Shaping an antibody to a heavy-metal-associated domain

A binder at this site must cover greasy side chains while accommodating the charges beside them. The target, a heavy-metal-associated domain-containing protein from Micromonosporaceae, presents a helix that mixes aliphatic and acidic residues, flanked by loops and by strands bearing histidine, valine and arginine.

Target sequence: MHEAVTYHLIVSGLSGVLDAVSVNDTLQGLPGVHHAHTSARTGRCVVDADPTTCDPQQLATALTIAGYPTEVEHP

Starting antibody Fv: VH: EVKLLESGGGLVKPGGSLKLSCTASGISFGTKATSWVRQIPEKRLEWVASITTGDSTNYPDSVAGRFTISRDNVRNILYLQMSSLRSEDTALYYCARDDSLSYWGQGTLVTVSS VL: DIVMTQAAFSNPVTLGTSASISCRSTKSLADFDGDIDLYWYLQKPGQSPQLLIYQNDRRASGVPNRFSSSGSGTDFTLRISRVEAEDVGVYYCAQILKLPITFGGGTKLEIK

Structure prediction before any mutation:
Amino acid sequence: MHEAVTYHLIVSGLSGVLDAVSVNDTLQGLPGVHHAHTSARTGRCVVDADPTTCDPQQLATALTIAGYPTEVEHP
Amino acid sequence: EVKLLESGGGLVKPGGSLKLSCTASGISFGTKATSWVRQIPEKRLEWVASITTGDSTNYPDSVAGRFTISRDNVRNILYLQMSSLRSEDTALYYCARDDSLSYWGQGTLVTVSS
Amino acid sequence: DIVMTQAAFSNPVTLGTSASISCRSTKSLADFDGDIDLYWYLQKPGQSPQLLIYQNDRRASGVPNRFSSSGSGTDFTLRISRVEAEDVGVYYCAQILKLPITFGGGTKLEIK
């Protein structure tokens, strides 16, 4: 029984829509991630995830390693 | 003026390998996403690889594990390393640049036949 | 995967009249920014594809305003006013919303 949460990330290094598509694809391949949506315009990224399996800092680290400097937004 | 030129196509047997190159003038491969797209005559266009400015690479399942996209930003050359080639990989291979696939080369023909 | 579907042939048109080419996707192409990530390409005989329309309502550089695209959700139409002989070729729609990038099967524009 898993309750989904929404994580908020700020992604840098996006130069176009394929970057946003690649970010979403990368996140959705990670354990516990259900859906990811990224704005190519602003770098805002929202991730629906299982909090027992998925840590938002792990998401930010995975994207940063993939070439997209990323920070967890809030709390 | 943007010009893209593919090369390295040819005839190869199944199971073989081939490395395609794409050179560019008037545009840099390092500043935007760049892709390889193939076309089987009288059939659909099929995306086969992309590399982003952050060097993230993506492939469809049909070629994942067999094809590798890379680029040399100093020489401004995009590559597609193909291995374990199959007859269904026979196609005209285009390089296409940016997020909208705005610029296409003329294509290089790869034929995989016994 | 998002499947893009086109009819293989358009209705033949007389030079100087209008043509419409339809494209359908299996999922909405609206992205997180509210843009429609639908693209149109023309492949003229013996040539590589060329971009006509990006993100549904934007013409690529150098494309005349007689080309336009409309639609939302899953149904899209490319309209070509005042068809010229140089417009002959195969028109492909594509989506760049979700990997894999997918193309329609192409619609051949025919002149009467």
């Amino acid at each position: 029984m898993h309750e989904a949460v929404t994580y908020h990330l700020i992604v840098s290094g996006l130069s176009g829509v394929l970057d946003a598509v690649s970010v979403n694809d990368t996140l959705q391949g990670l354990p516990g991630v259900h859906h990811a949506h990224t704005s190519a315009r602003t770098g805002r990224c929202v991730v629906d995830a299982d909090p027992t399996t998925c840590d938002p800092q792990q998401l930010a680290t995975a994207l940063t390693i993939a070439g997209y400097p990323t920070e967890v937004e809030h709390p | 003026e943007v010009k893209l030129l593919e090369s390295g196509g040819g005839l190869v047997k199944p199971g073989g390998s081939l490395k395609l190159s794409c050179t560019a003038s008037g545009i840099s491969f390092g500043t935007k996403a760049t892709s390889w797209v193939r076309q089987i005559p009288e059939k659909r266009l099929e995306w086969v690889a992309s590399i982003t400015t952050g060097d993230s690479t993506n492939y469809p399942d049909s070629v994942a594990g067999r094809f590798t996209i890379s680029r040399d930003n100093v020489r401004n050359i995009l590559y597609l390393q193909m291995s374990s080639l199959r007859s269904e990989d026979t196609a005209l291979y285009y390089c296409a640049r940016d997020d909208s696939l705005s610029y296409w080369g003329q294509g290089t023909l790869v034929t995989v036949s016994s | 995967d998002i499947v893009m579907t086109q009819a293989a042939f358009s209705n033949p048109v007389t030079l100087g009249t209008s043509a419409s080419i339809s494209c359908r996707s299996t999922k909405s192409l609206a992205d997180f920014d509210g843009d429609i990530d639908l693209y149109w390409y023309l492949q003229k005989p013996g040539q590589s594809p060329q971009l006509l329309i990006y993100q549904n309502d934007r013409r690529a550089s150098g494309v005349p305003n007689r080309f336009s695209s409309s639609g939302s959700g899953t149904d899209f139409t490319l309209r070509i006013s005042r068809v010229e002989a140089e417009d002959v070729g195969v028109y492909y729609c594509a989506q760049i919303l979700k990997l894999p990038i997918t193309f329609g099967g192409g619609t051949k524009l025919e002149i009467k």

All structures and outcomes here are computed, and no affinity has been measured. Numbering is sequential along each chain, and antibody residues are labelled heavy-chain or light-chain. Each step is compared with the parent, the best design so far.

Initially, the heavy chain meets the target helix around Leu18 and Ser22, while light-chain CDR-L1 reaches the target strands and Arg41.

The first step is heavy-chain Gly54Phe, in CDR-H2, and computed binding stays about level. Glycine only grazes the target, whereas the ring lies against target Gly13, Leu14, Gly67, Tyr68 and Pro69. Heavy-chain Thr52 loses its hydrogen bond to target Tyr68 as nearby bonds rearrange, so gains and losses may cancel. The parent stays.

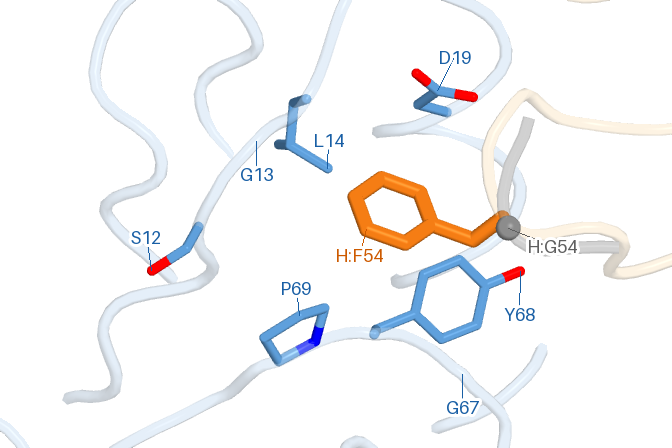
Heavy-chain Gly54Phe near target Gly13, Tyr68 and Pro69, with the old side chain gray, the new one orange and target residues blue. Only one of the repeated predictions is pictured each time, with dashes for its possible hydrogen bonds; the text follows the consensus of the predictions, so the two can differ.

With light-chain Asp33Ile, in CDR-L1, computed binding goes down. Aspartate hydrogen-bonds to target Ser39 and the backbone of target Ala40 and Arg41. Isoleucine merely rests against that serine, probably a poor trade beside a polar loop, and is dropped.

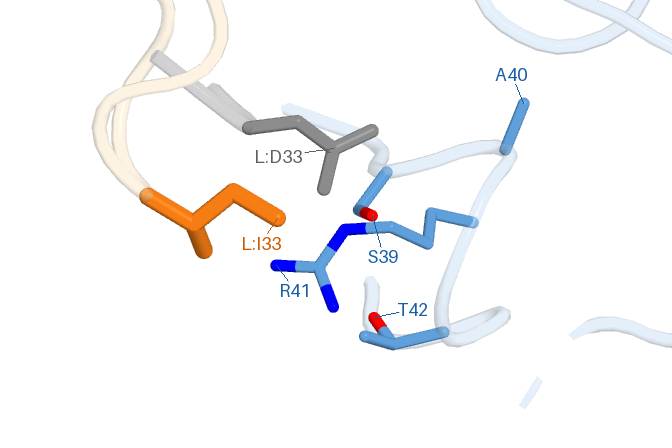
Light-chain Asp33Ile beside target Ser39, Ala40 and Arg41.

Light-chain Leu97Tyr, in CDR-L3, sends computed binding up. Leucine only brushes target Val21, but tyrosine reaches target His37, which light-chain Asp31 now also touches. Covering the histidine with an aromatic ring plausibly helps, although contacts shift elsewhere too. This design becomes the parent.

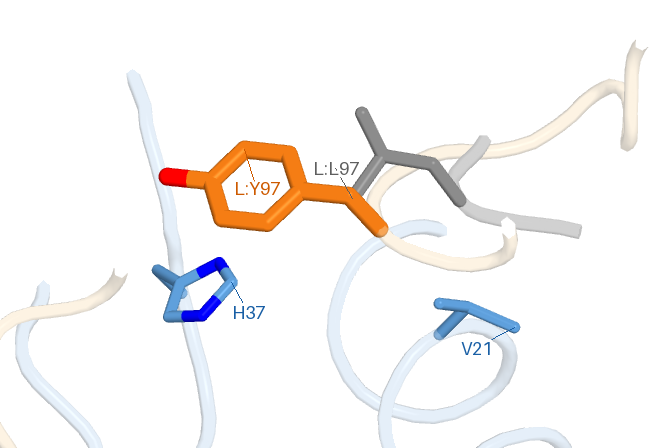
Light-chain Leu97Tyr with target Val21 and His37.

Next comes light-chain Leu99Met, also in CDR-L3, and computed binding falls. Both side chains lie against target Val21 and Asp25, so the contacts do not explain the decline. Leucine is kept.

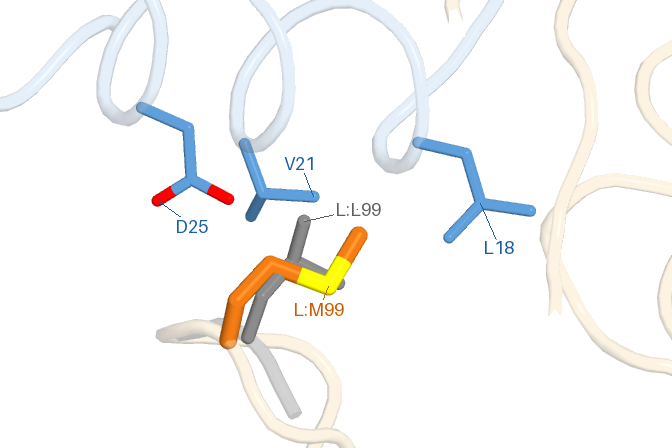
Light-chain Leu99Met with target Leu18, Val21 and Asp25.

Light-chain Asp33Tyr takes computed binding sharply down. In this parent, aspartate hydrogen-bonds to target Ser39, Arg41 and Thr42 and forms a salt bridge with target Arg44. Tyrosine instead leans on target Arg44 and Val46, while light-chain Phe32 loses much of its contact. The ring seems to abandon a polar network and crowd its neighbor, so aspartate remains.

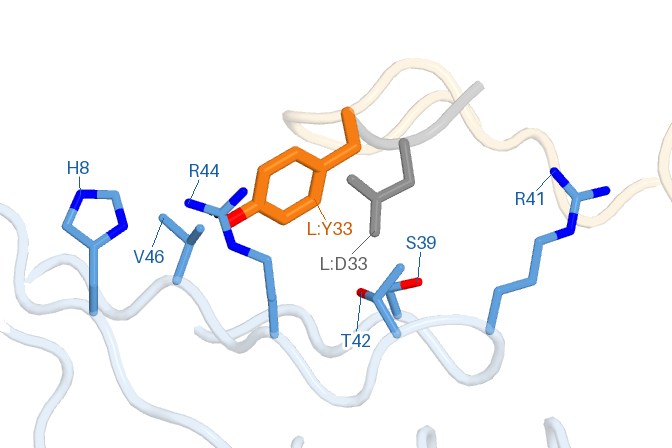
Light-chain Asp33Tyr among target Ser39, Arg41, Thr42, Arg44 and Val46.

After heavy-chain Ala33Ile, in CDR-H1, computed binding drops steeply. Alanine touches target Leu18, and isoleucine extends to target Asp19, which loses contact with heavy-chain Thr52. A branched hydrocarbon may be too bulky here, or may shield the carboxylate from water without offering a hydrogen bond. Alanine stays.

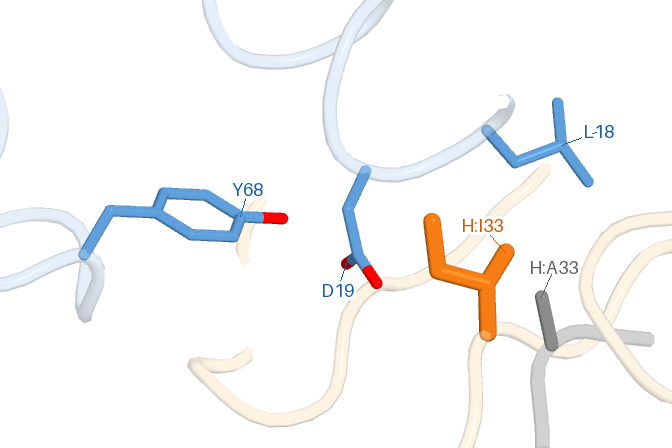
Heavy-chain Ala33Ile beside target Leu18 and Asp19.

Heavy-chain Gly54Ala moves computed binding up. Where glycine has no steady contact, the methyl group meets target Tyr68, and heavy-chain Thr52, Ser56 and Asn58 gain hydrogen bonds to target Tyr68, Ser22 and Asp25, respectively. Unlike phenylalanine, alanine may be small enough to add contact while leaving Thr52 of the heavy chain well placed. It joins the parent.

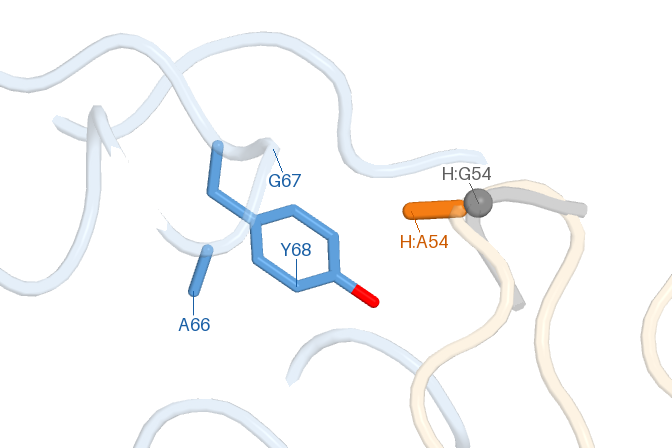
Heavy-chain Gly54Ala near target Ala66, Gly67 and Tyr68.

The next step combines heavy-chain Ser35Thr with light-chain Asp35Tyr and Tyr97Glu, and computed binding goes far down. Heavy-chain position 35 stays marginal to target Leu18. Light-chain Tyr35 touches target Arg41 but cannot keep the salt bridge, and light-chain Glu97 gives up target His37. Either loss could matter, and none of the mutations is kept.

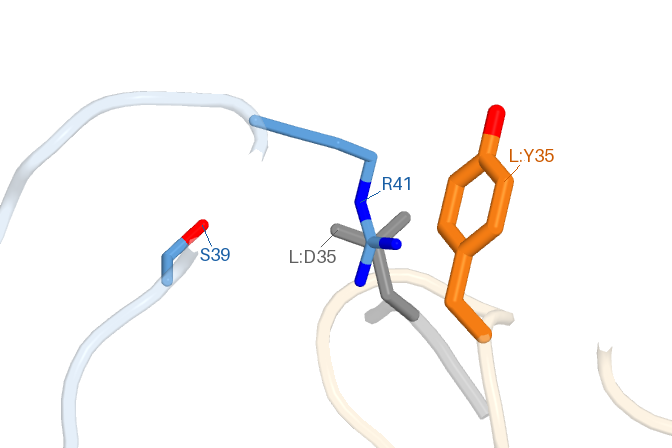
Light-chain Asp35Tyr with target Ser39 and Arg41.

For light-chain Phe32Tyr, in CDR-L1, computed binding declines. Phenylalanine spans target His37, Ser39, Arg44 and Val46, while tyrosine retains only the histidine and valine. Light-chain Asp33 also loses contacts. The added hydroxyl apparently shifts a well-seated ring, and the parent stands.

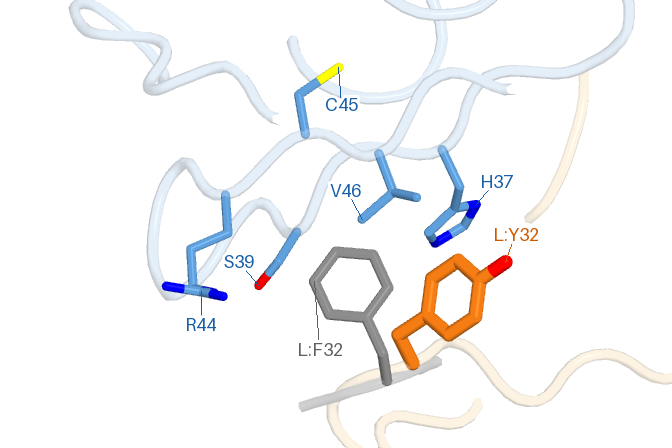
Light-chain Phe32Tyr against target His37, Ser39, Arg44 and Val46.

Together, heavy-chain Ser56Ala and light-chain Asp37Asn and Tyr97Arg leave computed binding essentially unchanged. Heavy-chain Ala56 trades a hydrogen bond to target Ser22 for contact with target Tyr68. Light-chain position 37 still skims target Val17, and light-chain Arg97 only grazes target His37. New bonds from heavy-chain Thr52 and Thr53 may offset the losses. The parent is retained.

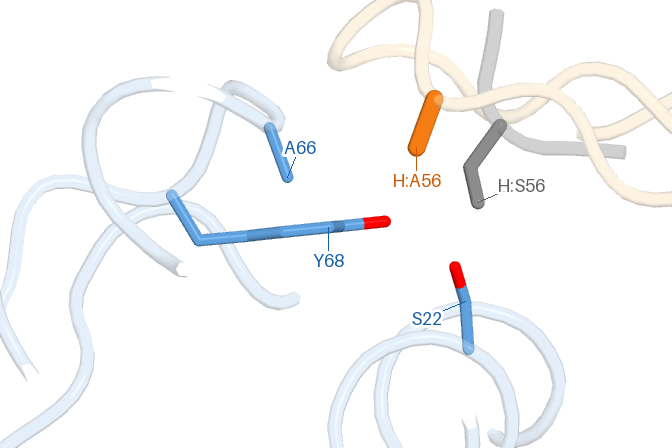
Heavy-chain Ser56Ala with target Ser22, Ala66 and Tyr68.

Light-chain Lys27Leu, Phe32Trp and Tyr97Thr bring computed binding down heavily. Light-chain position 27 has no steady contact either way. The tryptophan, despite its size, loses target Ser39 and Arg44, and the threonine falls short of target His37. Poorer coverage of the strands is a likely cause, though the mutations cannot be judged separately. All are discarded.

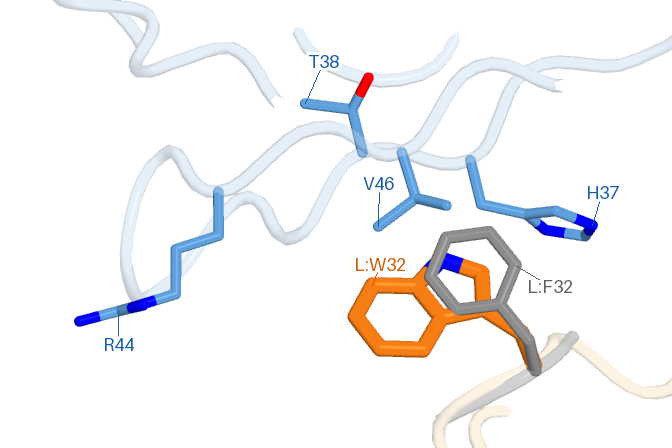
Light-chain Phe32Trp near target His37, Arg44 and Val46, with the old binder laid onto the new pose.

Heavy-chain Asp99Met, in CDR-H3, lowers computed binding. Aspartate sits close to the like charge of target Asp19, but hydrogen-bonds to the backbone of target Val17 and Leu18. Methionine removes both the repulsion and the bonds, touching only target Gly16. Backbone NH groups at the start of a helix need acceptors, which probably matters more than the charge. Aspartate is retained.

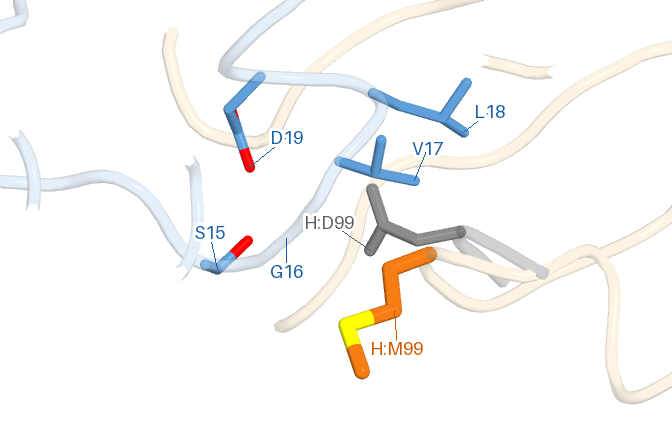
Heavy-chain Asp99Met beside target Gly16, Val17, Leu18 and Asp19.

With heavy-chain Ala54Trp, Ser56Val and Asn58Leu, all in CDR-H2, computed binding goes down. The tryptophan covers target Gly67 and Tyr68 and bonds to the backbone of target Gly13. The valine touches target Tyr68 and the leucine target Ser22, but the old hydrogen bonds to target Ser22 and Asp25 disappear. The added hydrophobic surface seemingly fails to repay them, and the set is dropped.

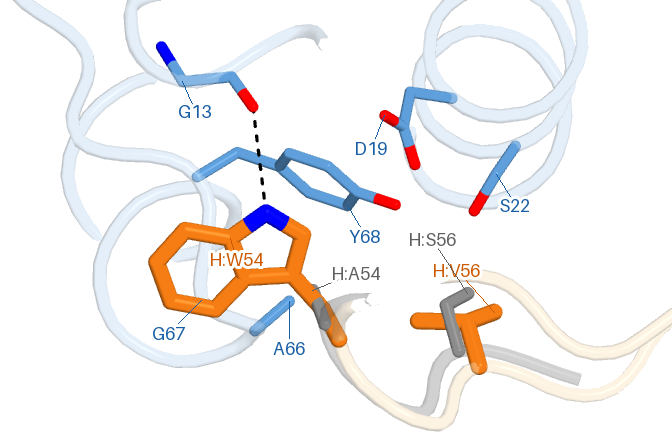
Heavy-chain Ala54Trp and Ser56Val with target Gly13, Ser22, Gly67 and Tyr68.

Heavy-chain Asp99Gln arrives with light-chain Asp31Asn and Asp37Gln, and computed binding goes up. Heavy-chain Gln99 keeps the bonds to the backbone of target Val17 and Leu18, and now bonds to target Asp19, as does heavy-chain Thr53. Light-chain Asn31 exchanges contact with target His37 for a bond to the backbone of target Thr38, while light-chain Gln37 settles against target Val17.

An amide can donate and accept hydrogen bonds without repelling a carboxylate, which may explain the gain. No mutation earns individual credit, and all three enter the parent.

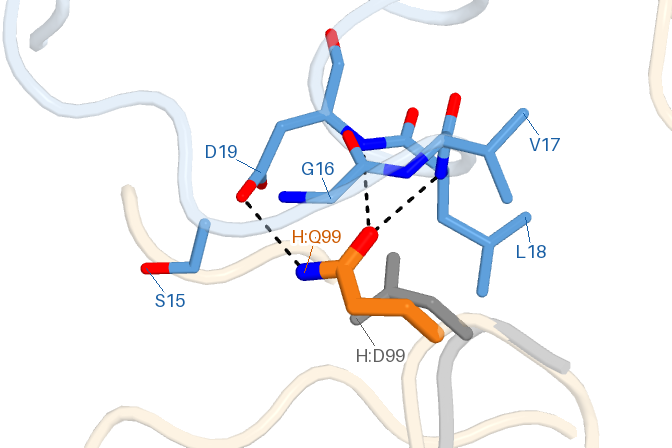
Heavy-chain Asp99Gln beside target Ser15, Gly16, Val17, Leu18 and Asp19.

Light-chain Ile101Asp, in CDR-L3, makes computed binding plunge. Isoleucine rests against target Leu18, whereas the variant yields no reliable bound arrangement. Burying a charge against leucine would be costly, though this remains an inference. Isoleucine stays.

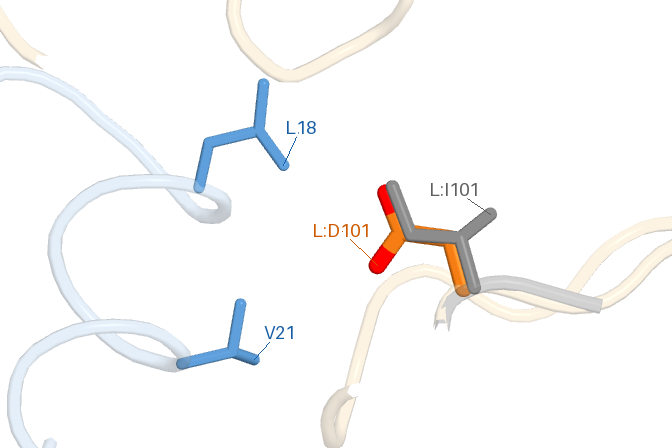
Light-chain Ile101Asp near target Leu18 and Val21, with the variant laid onto the earlier design's pose.

Under heavy-chain Ser50Arg and Thr53Ala plus light-chain Asp35Ser, computed binding goes down a long way. Serine at heavy-chain position 50 hardly reaches target Leu18, while arginine touches it and bonds to target Ser22. However, heavy-chain Ala53 loses the bonds to target Asp19, light-chain Ser35 loses the salt bridge to target Arg41, and CDR-H2 loses contacts with target Tyr68. These losses probably outweigh the gains, and the parent stands.

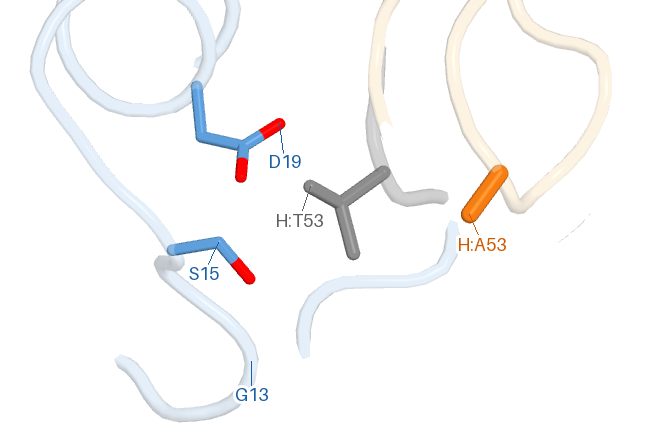
Heavy-chain Thr53Ala with target Gly13, Ser15 and Asp19.

Light-chain Tyr97Pro also drives computed binding far down. In this parent the tyrosine only skims target Val21, Asn24 and His37, yet the variant cannot be placed with confidence. Such light contacts explain little, so proline may instead distort CDR-L3. Tyrosine is kept.

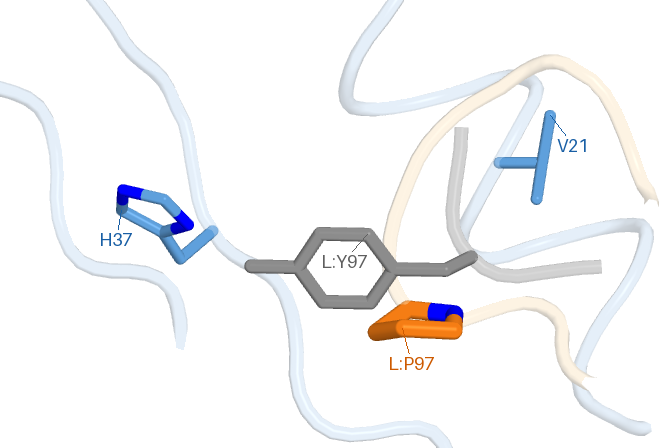
Light-chain Tyr97Pro near target Val21 and His37.

Light-chain Asn31Pro, Phe32Ser and Tyr97Lys reduce computed binding. The proline loses the bond to the backbone of target Thr38, the serine leaves the strand surface largely uncovered, and the lysine just brushes target Val21. Each could contribute, and none is carried forward.

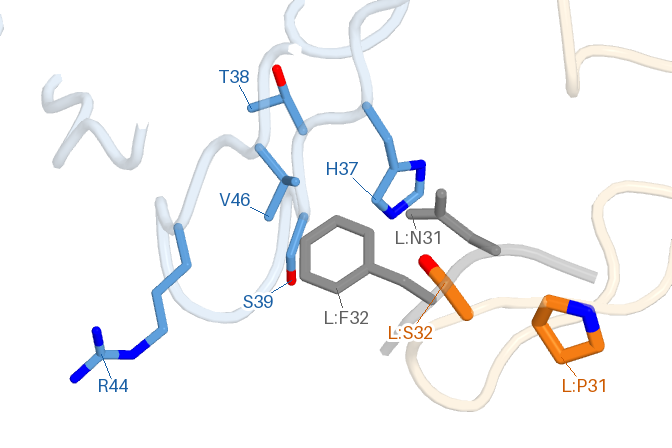
Light-chain Phe32Ser and Asn31Pro with target His37, Thr38, Ser39, Arg44 and Val46.

The best design carries heavy-chain Gly54Ala and Asp99Gln with light-chain Asp31Asn, Asp37Gln and Leu97Tyr. Its computed binding is far above the start, and its interface is confidently modelled.

Final antibody Fv: VH: EVKLLESGGGLVKPGGSLKLSCTASGISFGTKATSWVRQIPEKRLEWVASITTADSTNYPDSVAGRFTISRDNVRNILYLQMSSLRSEDTALYYCARDQSLSYWGQGTLVTVSS VL: DIVMTQAAFSNPVTLGTSASISCRSTKSLANFDGDIQLYWYLQKPGQSPQLLIYQNDRRASGVPNRFSSSGSGTDFTLRISRVEAEDVGVYYCAQIYKLPITFGGGTKLEIK

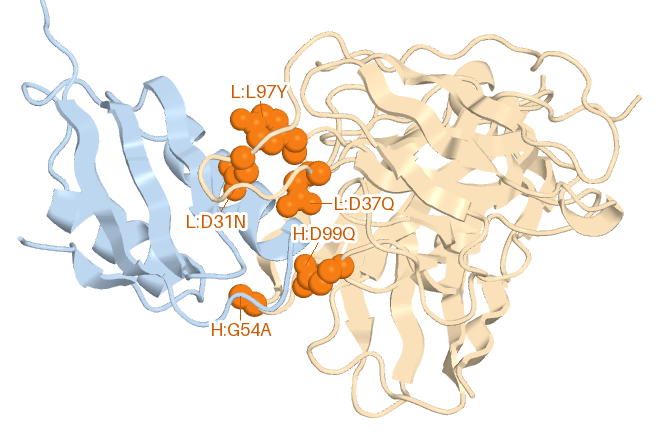
The final complex, with the target pale blue, the binder pale orange and side chains that differ from the start as orange spheres.

Along the target helix, the predictions favor compact hydrophobic contacts bordered by hydrogen bonds. Heavy-chain Ala33 and light-chain Ile101 meet target Leu18, and light-chain Leu99 covers target Val21. Heavy-chain position 99 appears to need an acceptor for the target backbone, with glutamine present in the best combination. Heavy-chain Thr53 and Asn58 supply polar partners for target Asp19, Ser22 and Asp25, while heavy-chain Thr52 and a small Ala54 attend to target Tyr68.

Across the target strands and adjoining loop, the predictions favor phenylalanine at light-chain position 32, with aspartates at light-chain positions 33 and 35 facing target Ser39 and Arg41. Tyrosine is the best-supported choice at light-chain position 97, although its final contacts are slight. They disfavor a carboxylate or extra bulk against target Leu18, proline at light-chain position 97, and hydrophobic replacements for side chains that hydrogen-bond to the target's backbone.